The target is a DUF2584 family protein from Cyanophyceae: MGMPCQVNSILKLKTAKGYPAVLELGSRHEVNKHGYRIFPIDVPLCLVNEHWQAHADVVIDKLTWQQQTTSLQFRIVRVYETPFMMQ

The starting antibody Fv, with heavy (HC) and light (LC) chains each numbered sequentially: VH: EVQLVESGGGLVQPGGSLRLSCAASGFRLRTNLIHWVRQAPGKGLEWVASIQLLIGSTSYADSVKGRFTISADTSKNTAYLQMNSLRAEDTAVYYCARLVASPEYNSILLQYWGQGTLVTVSS VL: DIQMTQSPSSLSASVGDRVTITCRASQSISNNVAWYQQKPGKAPKLLIYSASTLQSGVPSRFSGSRSGTDFTLTISSLQPEDFATYYCQQLDSSGRIATFGQGTKVEIK

Predicted structure:
């Protein structure tokens, strides 16, 4: 059995809580999520908003757990020409 | 090269309407956030409105809420500011500006500005 | 609503003087504070972002700092080309709402 989070090919961020204000190739971002969350490091993840719309791929460069918080540092590595819905 | 070019300014009577355009080049409007900022003659900068196309979000200053509408056409890579019920105090140079995310984490700024278009509201 | 109270509204200084301009936020805000220079008939030009980061191509005599809700722009040795109006500006964390200070006109002599 692998990690307990079986579907961690995505990073879901709310527009009011850490979703990037702009999607620019190579831009770097930091976000905090409540709780201890597990994400792959150094591999592309699909970035989705609270409406499950995907506009970009990101790579998480650093993940830190402290005080019931997951801190993520990530960068935009691809911006889609055509966005799509994740289900 | 990133450029923003405003157009559509002019003279209009109080109560009239005018639509400003902000033509963008060197970046895609769809994945960006655009602000309108105005400056009355001899006065300071005043934020007016913003649009974030990824989520269809618009925001307005209280002074223009209900009278101004910000929109965009991604096929033309152009943002618009529809100004209705214009008043003398709306007289200003109107700038559009592009928000960027800097290389530093959680760092955002209005880096690119157009040269502005003058709107004069006068009897 | 967040207000940015900028002071002074104007100042006169000699070439070579150290000039300090202050912006106070009405409540605790993020580090998304920028400083702009504007000359007559021109669009604002970015000098400082993230409270203290110098924009590329801006002379090193400009610096920014933060202490709590107080943000400061400093020109260490005023030059004739620094004759302009300066604005602070904050962006909320979403980048959708901006607030400008009232501006500071810097006059040489």
């Amino acid at each position: 059995m692998g990690m307990p989070c079986q579907v961690n090919s995505i990073l879901k961020l709310k527009t009011a809580k850490g979703y990037p204000a702009v999607l620019e190739l190579g831009s770097r971002h930091e976000v905090n999520k409540h709780g201890y969350r597990i994400f792959p490091i150094d591999v592309p993840l699909c970035l989705v908003n609270e409406h499950w719309q995907a506009h970009a791929d990101v790579v998480i460069d650093k993940l830190t757990w402290q005080q019931q918080t997951t801190s993520l540092q990530f960068r935009i590595v691809r911006v889609y020409e055509t966005p799509f819905m994740m289900q | 090269e990133v450029q923003l070019v405003e157009s559509g300014g002019g003279l209009v009577q109080p109560g009239g309407s005018l639509r400003l355009s902000c033509a963008a080049s060197g970046f895609r409007l769809r994945t960006n956030l655009i602000h309108w900022v105005r400056q009355a003659p001899g006065k300071g900068l005043e934020w007016v409105a913003s649009i974030q196309l990824l989520i269809g979000s618009t925001s307005y200053a209280d002074s223009v809420k209900g009278r101004f509408t910000i929109s965009a056409d991604t096929s033309k890579n152009t943002a618009y500011l529809q100004m209705n019920s214009l008043r003398a105090e709306d007289t200003a140079v109107y700038y559009c500006a592009r928000l960027v995310a800097s290389p530093e984490y959680n760092s955002i700024l209005l880096q690119y500005w157009g040269q502005g278009t003058l709107v004069t509201v006068s009897s | 609503d967040i207000q940015m109270t900028q002071s002074p509204s104007s100042l006169s200084a000699s070439v070579g003087d150290r000039v300090t301009i202050t912006c106070r936020a009405s409540q605790s805000i993020s580090n998304n504070v920028a400083w702009y220079q504007q000359k007559p008939g021109k669009a604002p030009k970015l000098l400082i972002y993230s409270a203290s980061t110098l924009q590329s191509g801006v002379p090193s005599r400009f610096s920014g700092s933060r202490s709590g809700t107080d943000f400061t722009l400093t020109i260490s040795s005023l030059q004739p080309e620094d004759f302009a109006t300066y604005y602070c500006q904050q962006l909320d964390s979403s980048g959708r709402i901006a607030t400008f200070g009232q501006g500071t006109k810097v006059e040489i002599k």

All structures and binding changes here are computed predictions, unconfirmed by measurement.

## Round 1: HC L99I and A101F

The model says HC L99I with A101F leaves the interface about as strong as at the start. HC 99 only grazes target A21 and V22 with either side chain. HC A101 rests against target V22, whereas phenylalanine lies against target R28 and H29. Other contacts come and go, including a new hydrogen bond from LC S93 to the target A16 backbone, so gains and losses may cancel. Neither substitution is kept.

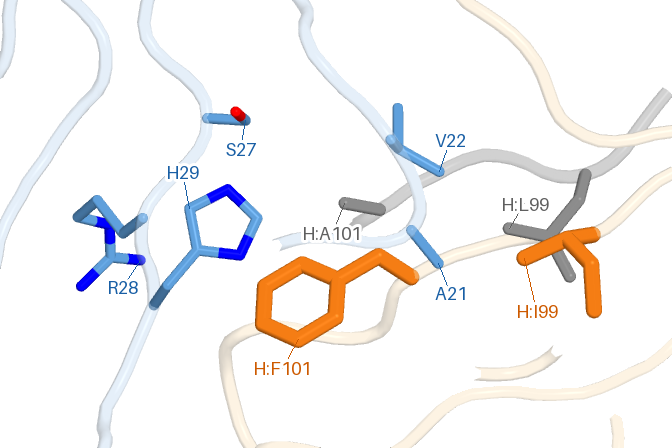
HC L99I and A101F near target V22, R28 and H29, with old side chains gray, new ones orange and target residues blue. The close-ups each come from a single predicted structure, whose polar contacts are dashed; a bond that most other predictions lack is treated as absent in the text.

## Round 2: HC A101N

Against the target, the HC A101N variant is predicted to perform far better than the starting design. Alanine offers only a methyl group to target V22. Asparagine hydrogen-bonds to the target V22 backbone and E24 side chain while fitting against S27 and H29. This pocket appears to reward a compact side chain that can satisfy its polar groups. The substitution is carried forward.

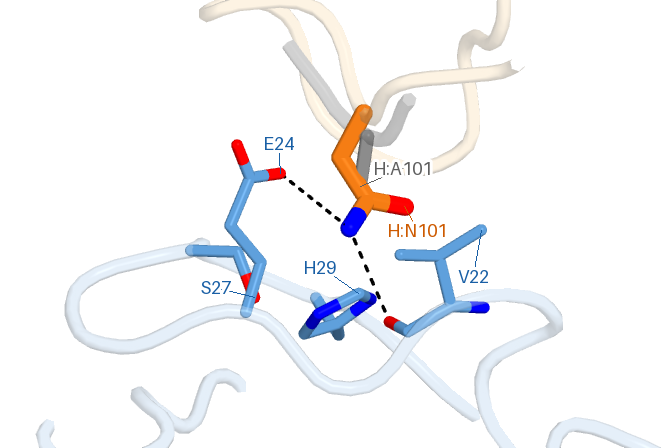
HC A101N among target V22, E24, S27 and H29.

## Round 3: HC Q52N and L54I

With HC Q52N and L54I in place, the binder is expected to underperform the best design so far. HC Q52 hydrogen-bonds to the target A21 backbone, which asparagine, one methylene shorter, hardly reaches. HC I54 keeps leucine's contacts and adds target V22 and a backbone hydrogen bond to target H55. The shortened amide is a plausible cost, but the effects are not separated. Both are dropped.

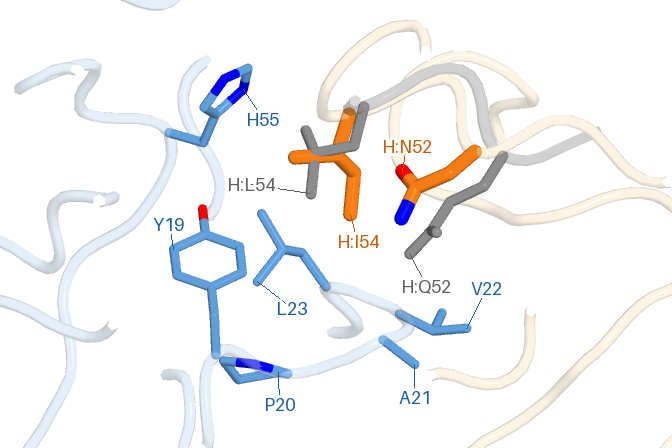
HC Q52N and L54I beside target Y19, A21, L23 and H55.

## Round 4: HC R30K

The model says HC R30K weakens the interface. Arginine hydrogen-bonds to target H55 and the Y80 backbone and leans on P83. Lysine exchanges all this for a bond to the target E81 backbone, and HC R98 loses its salt bridge to target E24. Since charge is conserved, arginine's broad guanidinium group probably matters. HC R30 stays.

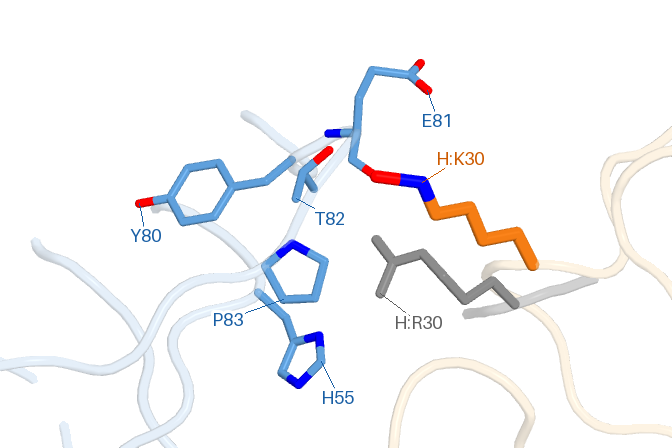
HC R30K near target H55, Y80, E81 and P83.

## Round 5: HC V100R

The HC V100R variant is predicted to perform better than the best design so far. Valine merely brushes target E24, while arginine forms a salt bridge with it. A long, positive side chain likely suits this carboxylate, and the substitution is kept.

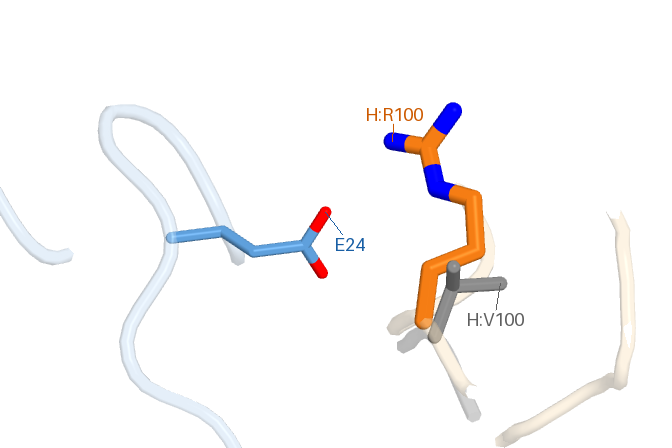
HC V100R beside target E24.

## Round 6: HC T31V

With HC T31V in place, the binder is expected to match the best design so far. Both residues sit against target L23 and V79. Their hydrogen bond with target L23 joins backbone to backbone, which may explain why threonine's hydroxyl is dispensable. The design retains HC T31.

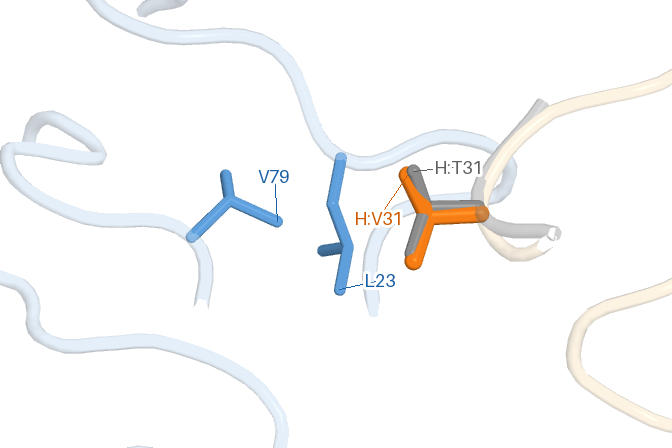
HC T31V against target L23 and V79.

## Round 7: HC R30M and L54W

According to the model, HC R30M with L54W weakens the interface. Methionine loses the hydrogen bonds to target H55 and Y80 and scarcely meets P83. Tryptophan keeps target Y19 and H55 but trades L23 for T15. The lost bonds echo round 4, although either substitution could contribute. Neither is kept.

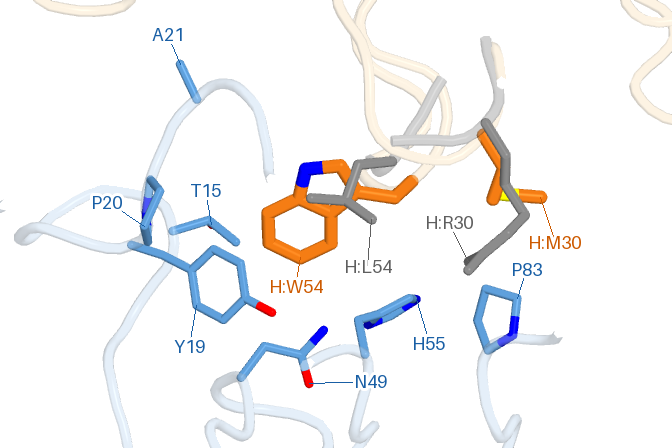
HC R30M and L54W near target T15, Y19, H55 and P83.

## Round 8: HC R28K and R100W

The variant with HC R28K and R100W is predicted to perform far worse than the best design so far. HC 28 has only marginal contact with target E81 before and after. At HC 100, a hydrogen bond replaces the salt bridge to target E24, and HC N101 also loses a bond to that glutamate. Disruption there seems the likelier cause, and the pair is discarded.

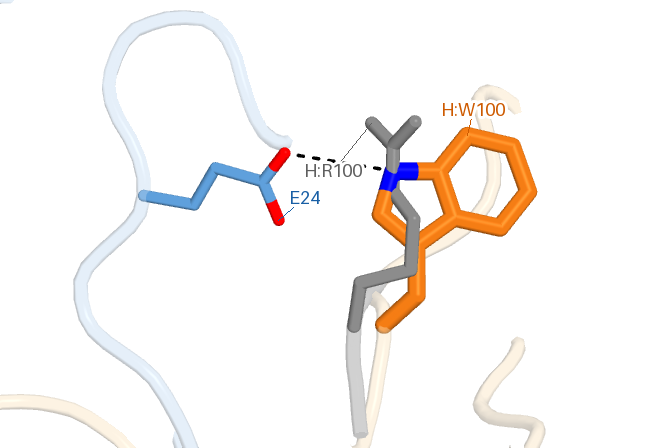
HC R100W beside target E24.

## Round 9: HC N32S and I55W

With HC N32S and I55W in place, the binder is expected to outperform the best design so far. Serine largely gives up asparagine's contact with target V22. Where HC I55 meets only target T15, tryptophan spreads across T15, Y19, N49 and H55. That broader packing plausibly drives the gain, though neither substitution is tested alone. Both are carried forward.

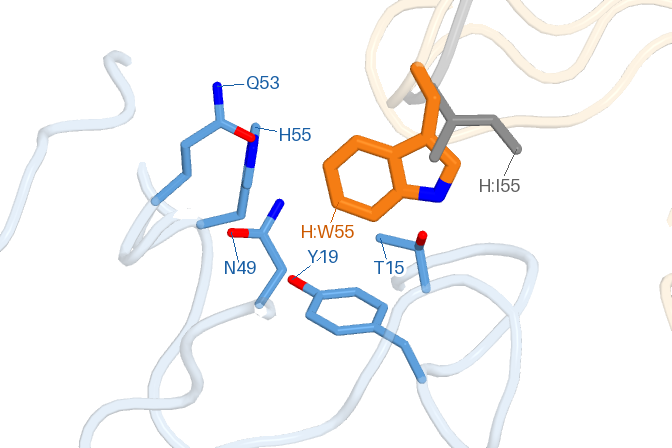
HC I55W among target T15, Y19, N49 and H55.

## Round 10: HC R30Y

The model says HC R30Y weakens the interface. Tyrosine lies against target H55 and P83 but lacks arginine's hydrogen bonds to H55 and the Y80 backbone. Packing apparently cannot replace these bonds, so arginine remains.

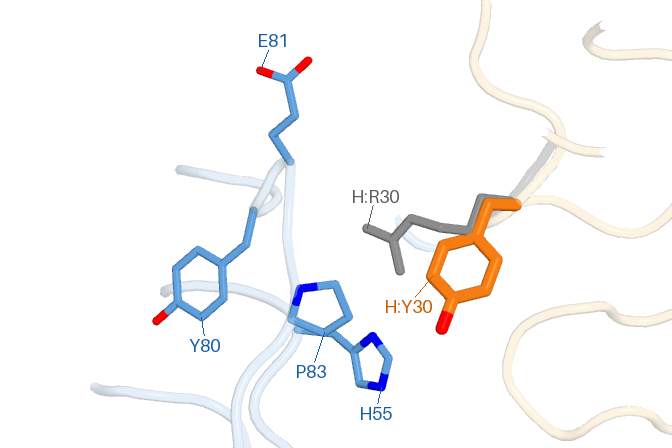
HC R30Y near target H55, Y80 and P83.

## Round 11: HC L54I and N106R

Against the target, the variant with HC L54I and N106R is predicted to fare far worse than the best design so far. Isoleucine preserves contact with target L23 and H55. Arginine still touches target E30 but loses asparagine's hydrogen bond to its backbone, and HC Y105 loses its packing there too. Those losses may matter, but HC L54I also appears in the unfavorable round 3 and cannot be cleared. Both are dropped.

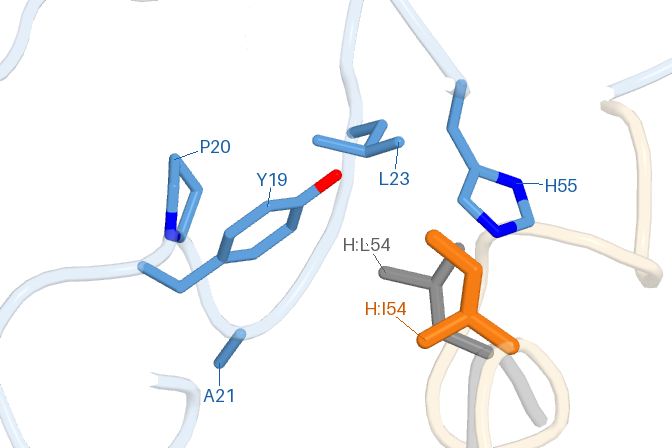
HC L54I beside target Y19, L23 and H55.

## Round 12: HC N101A

With the reversion HC N101A, the binder is expected to underperform the best design so far. Alanine's backbone still bonds to target E24, but the side-chain bonds to target V22 and E24 disappear, along with packing against S27. This supports the reading of round 2, and asparagine stays.

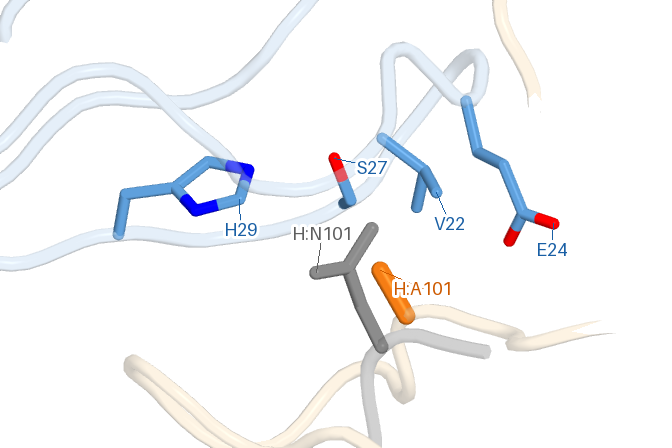
HC N101A among target V22, E24 and S27.

## Round 13: HC T31V and I108L

The model says HC T31V with I108L leaves the interface's strength about unchanged. Valine again preserves the contacts with target L23 and V79, and neither residue at HC 108 touches the target consistently. The pair is not adopted.

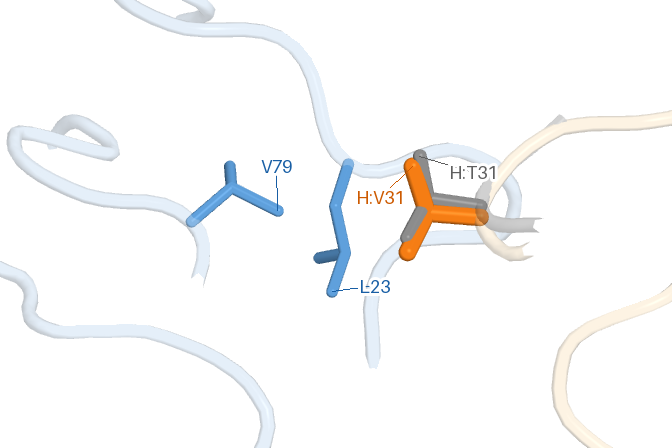
HC T31V beside target L23 and V79.

## Round 14: HC Y105W

The HC Y105W variant is predicted to perform worse than the best design so far. Tyrosine lies across target R28, H29, E30 and Q73, while tryptophan misses E30 despite its size. Fit seems to count for more than ring area here, and tyrosine is retained.

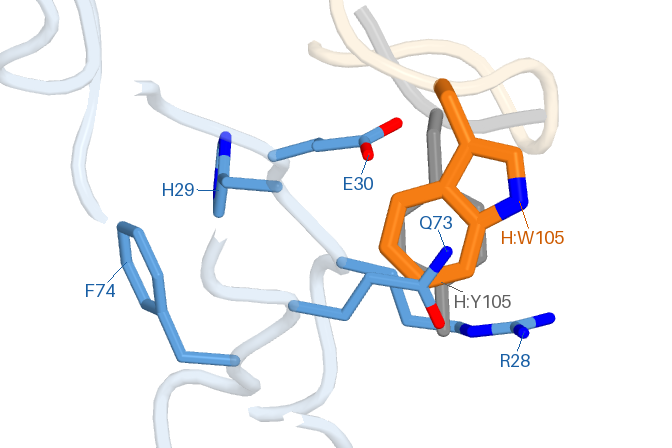
HC Y105W against target R28, H29, E30 and Q73.

## Round 15: HC R28K and L99A

With HC R28K and L99A in place, the binder is expected to trail the best design so far. In that design HC R28 forms a salt bridge with target E81, which lysine loses. Alanine withdraws from target V22, and HC W55 loses packing against target N49 and H55. Any of these losses could contribute, and neither substitution is kept.

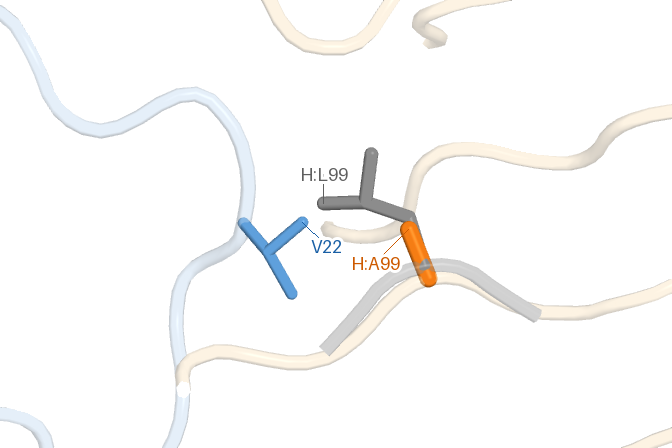
HC L99A beside target V22.

## Round 16: HC P103L and Y105S

In the model, HC P103L with Y105S greatly weakens the interface. HC 103 only skims the target either way. Serine gives up tyrosine's packing across target R28, H29, E30 and Q73, leaving a faint touch on R28. Losing the ring is the likelier cause, though removing proline could also loosen the loop. Both are discarded.

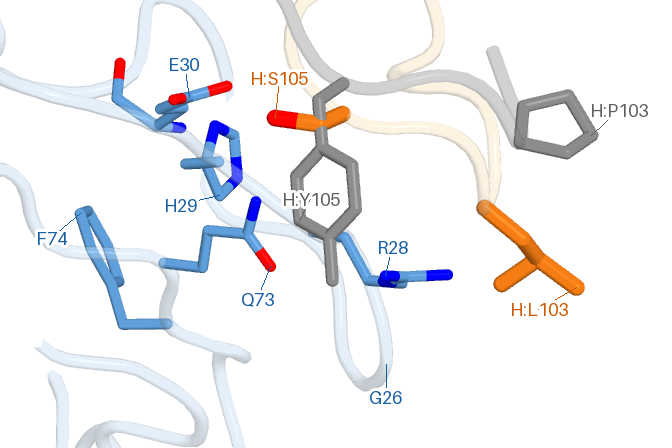
HC P103L and Y105S near target G26, R28, H29, E30 and Q73.

## Round 17: HC N101P

Against the target, the HC N101P variant is predicted to perform far worse than the best design so far. Proline nestles against target V22, E24 and S27 but makes none of asparagine's hydrogen bonds. Lacking a backbone NH, it loses even the bond to target E24 that alanine keeps, which may explain the larger penalty. HC N101 stays.

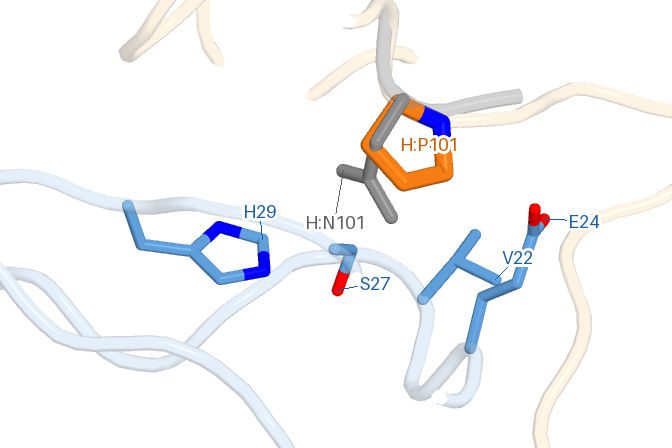
HC N101P among target V22, E24 and S27.

## Round 18: HC R100Y

With HC R100Y in place, the binder is expected to fall far below the best design so far. Tyrosine still rests against target E24 but cannot form a salt bridge, and HC N101 loses a hydrogen bond to the same residue. As in round 8, an aromatic ring seems both to remove a useful charge and to disturb its neighbor. Arginine is kept.

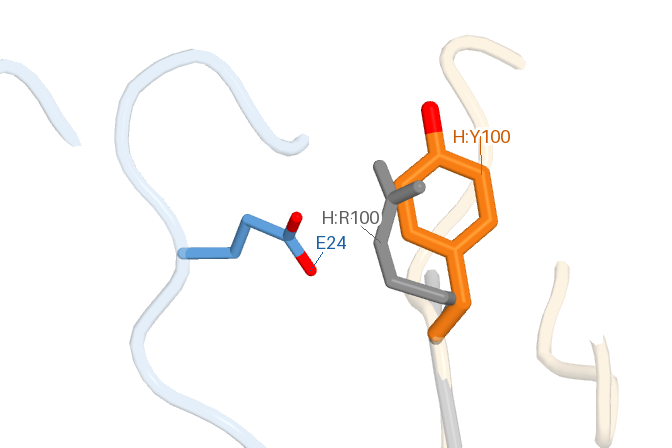
HC R100Y beside target E24.

## The final design

The best design overall comes from round 9 and carries HC N32S, I55W, V100R and A101N. It is predicted to bind far better than the start, with a confidently modelled interface.

Its sequence is: VH: EVQLVESGGGLVQPGGSLRLSCAASGFRLRTSLIHWVRQAPGKGLEWVASIQLLWGSTSYADSVKGRFTISADTSKNTAYLQMNSLRAEDTAVYYCARLRNSPEYNSILLQYWGQGTLVTVSS VL: DIQMTQSPSSLSASVGDRVTITCRASQSISNNVAWYQQKPGKAPKLLIYSASTLQSGVPSRFSGSRSGTDFTLTISSLQPEDFATYYCQQLDSSGRIATFGQGTKVEIK

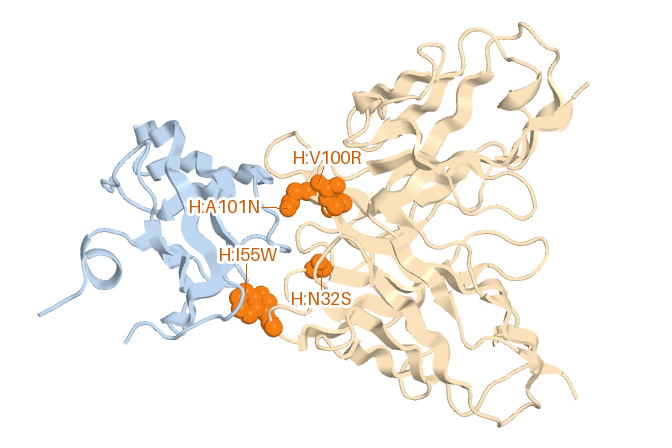
The final complex, with the target pale blue, the binder pale orange and side chains that differ from the start as orange spheres.

## What this target wants

The predictions favor a heavy-chain interface organized around target E24, with salt bridges from HC R98 and R100 and hydrogen bonds from the compact amide of HC N101. They also favor side chains that reach the target's backbone: HC R30 to target Y80, HC Q52 to target A21 and HC N106 to target E30, although the last two are changed only in pairs.

Aromatic packing is favored where it fits, with tyrosine at HC 105 and probably tryptophan at HC 55. HC L54 and L99 supply nonpolar contact, and HC R28 can pair with target E81. HC 31 bonds through its backbone and accepts threonine or valine.

The predictions argue against aromatics at HC 100, alanine and especially proline at HC 101, lysine or tyrosine at HC 30, and tryptophan or probably serine at HC 105. Keeping a residue's charge or adding bulk is not expected to help when a well-placed hydrogen bond is lost.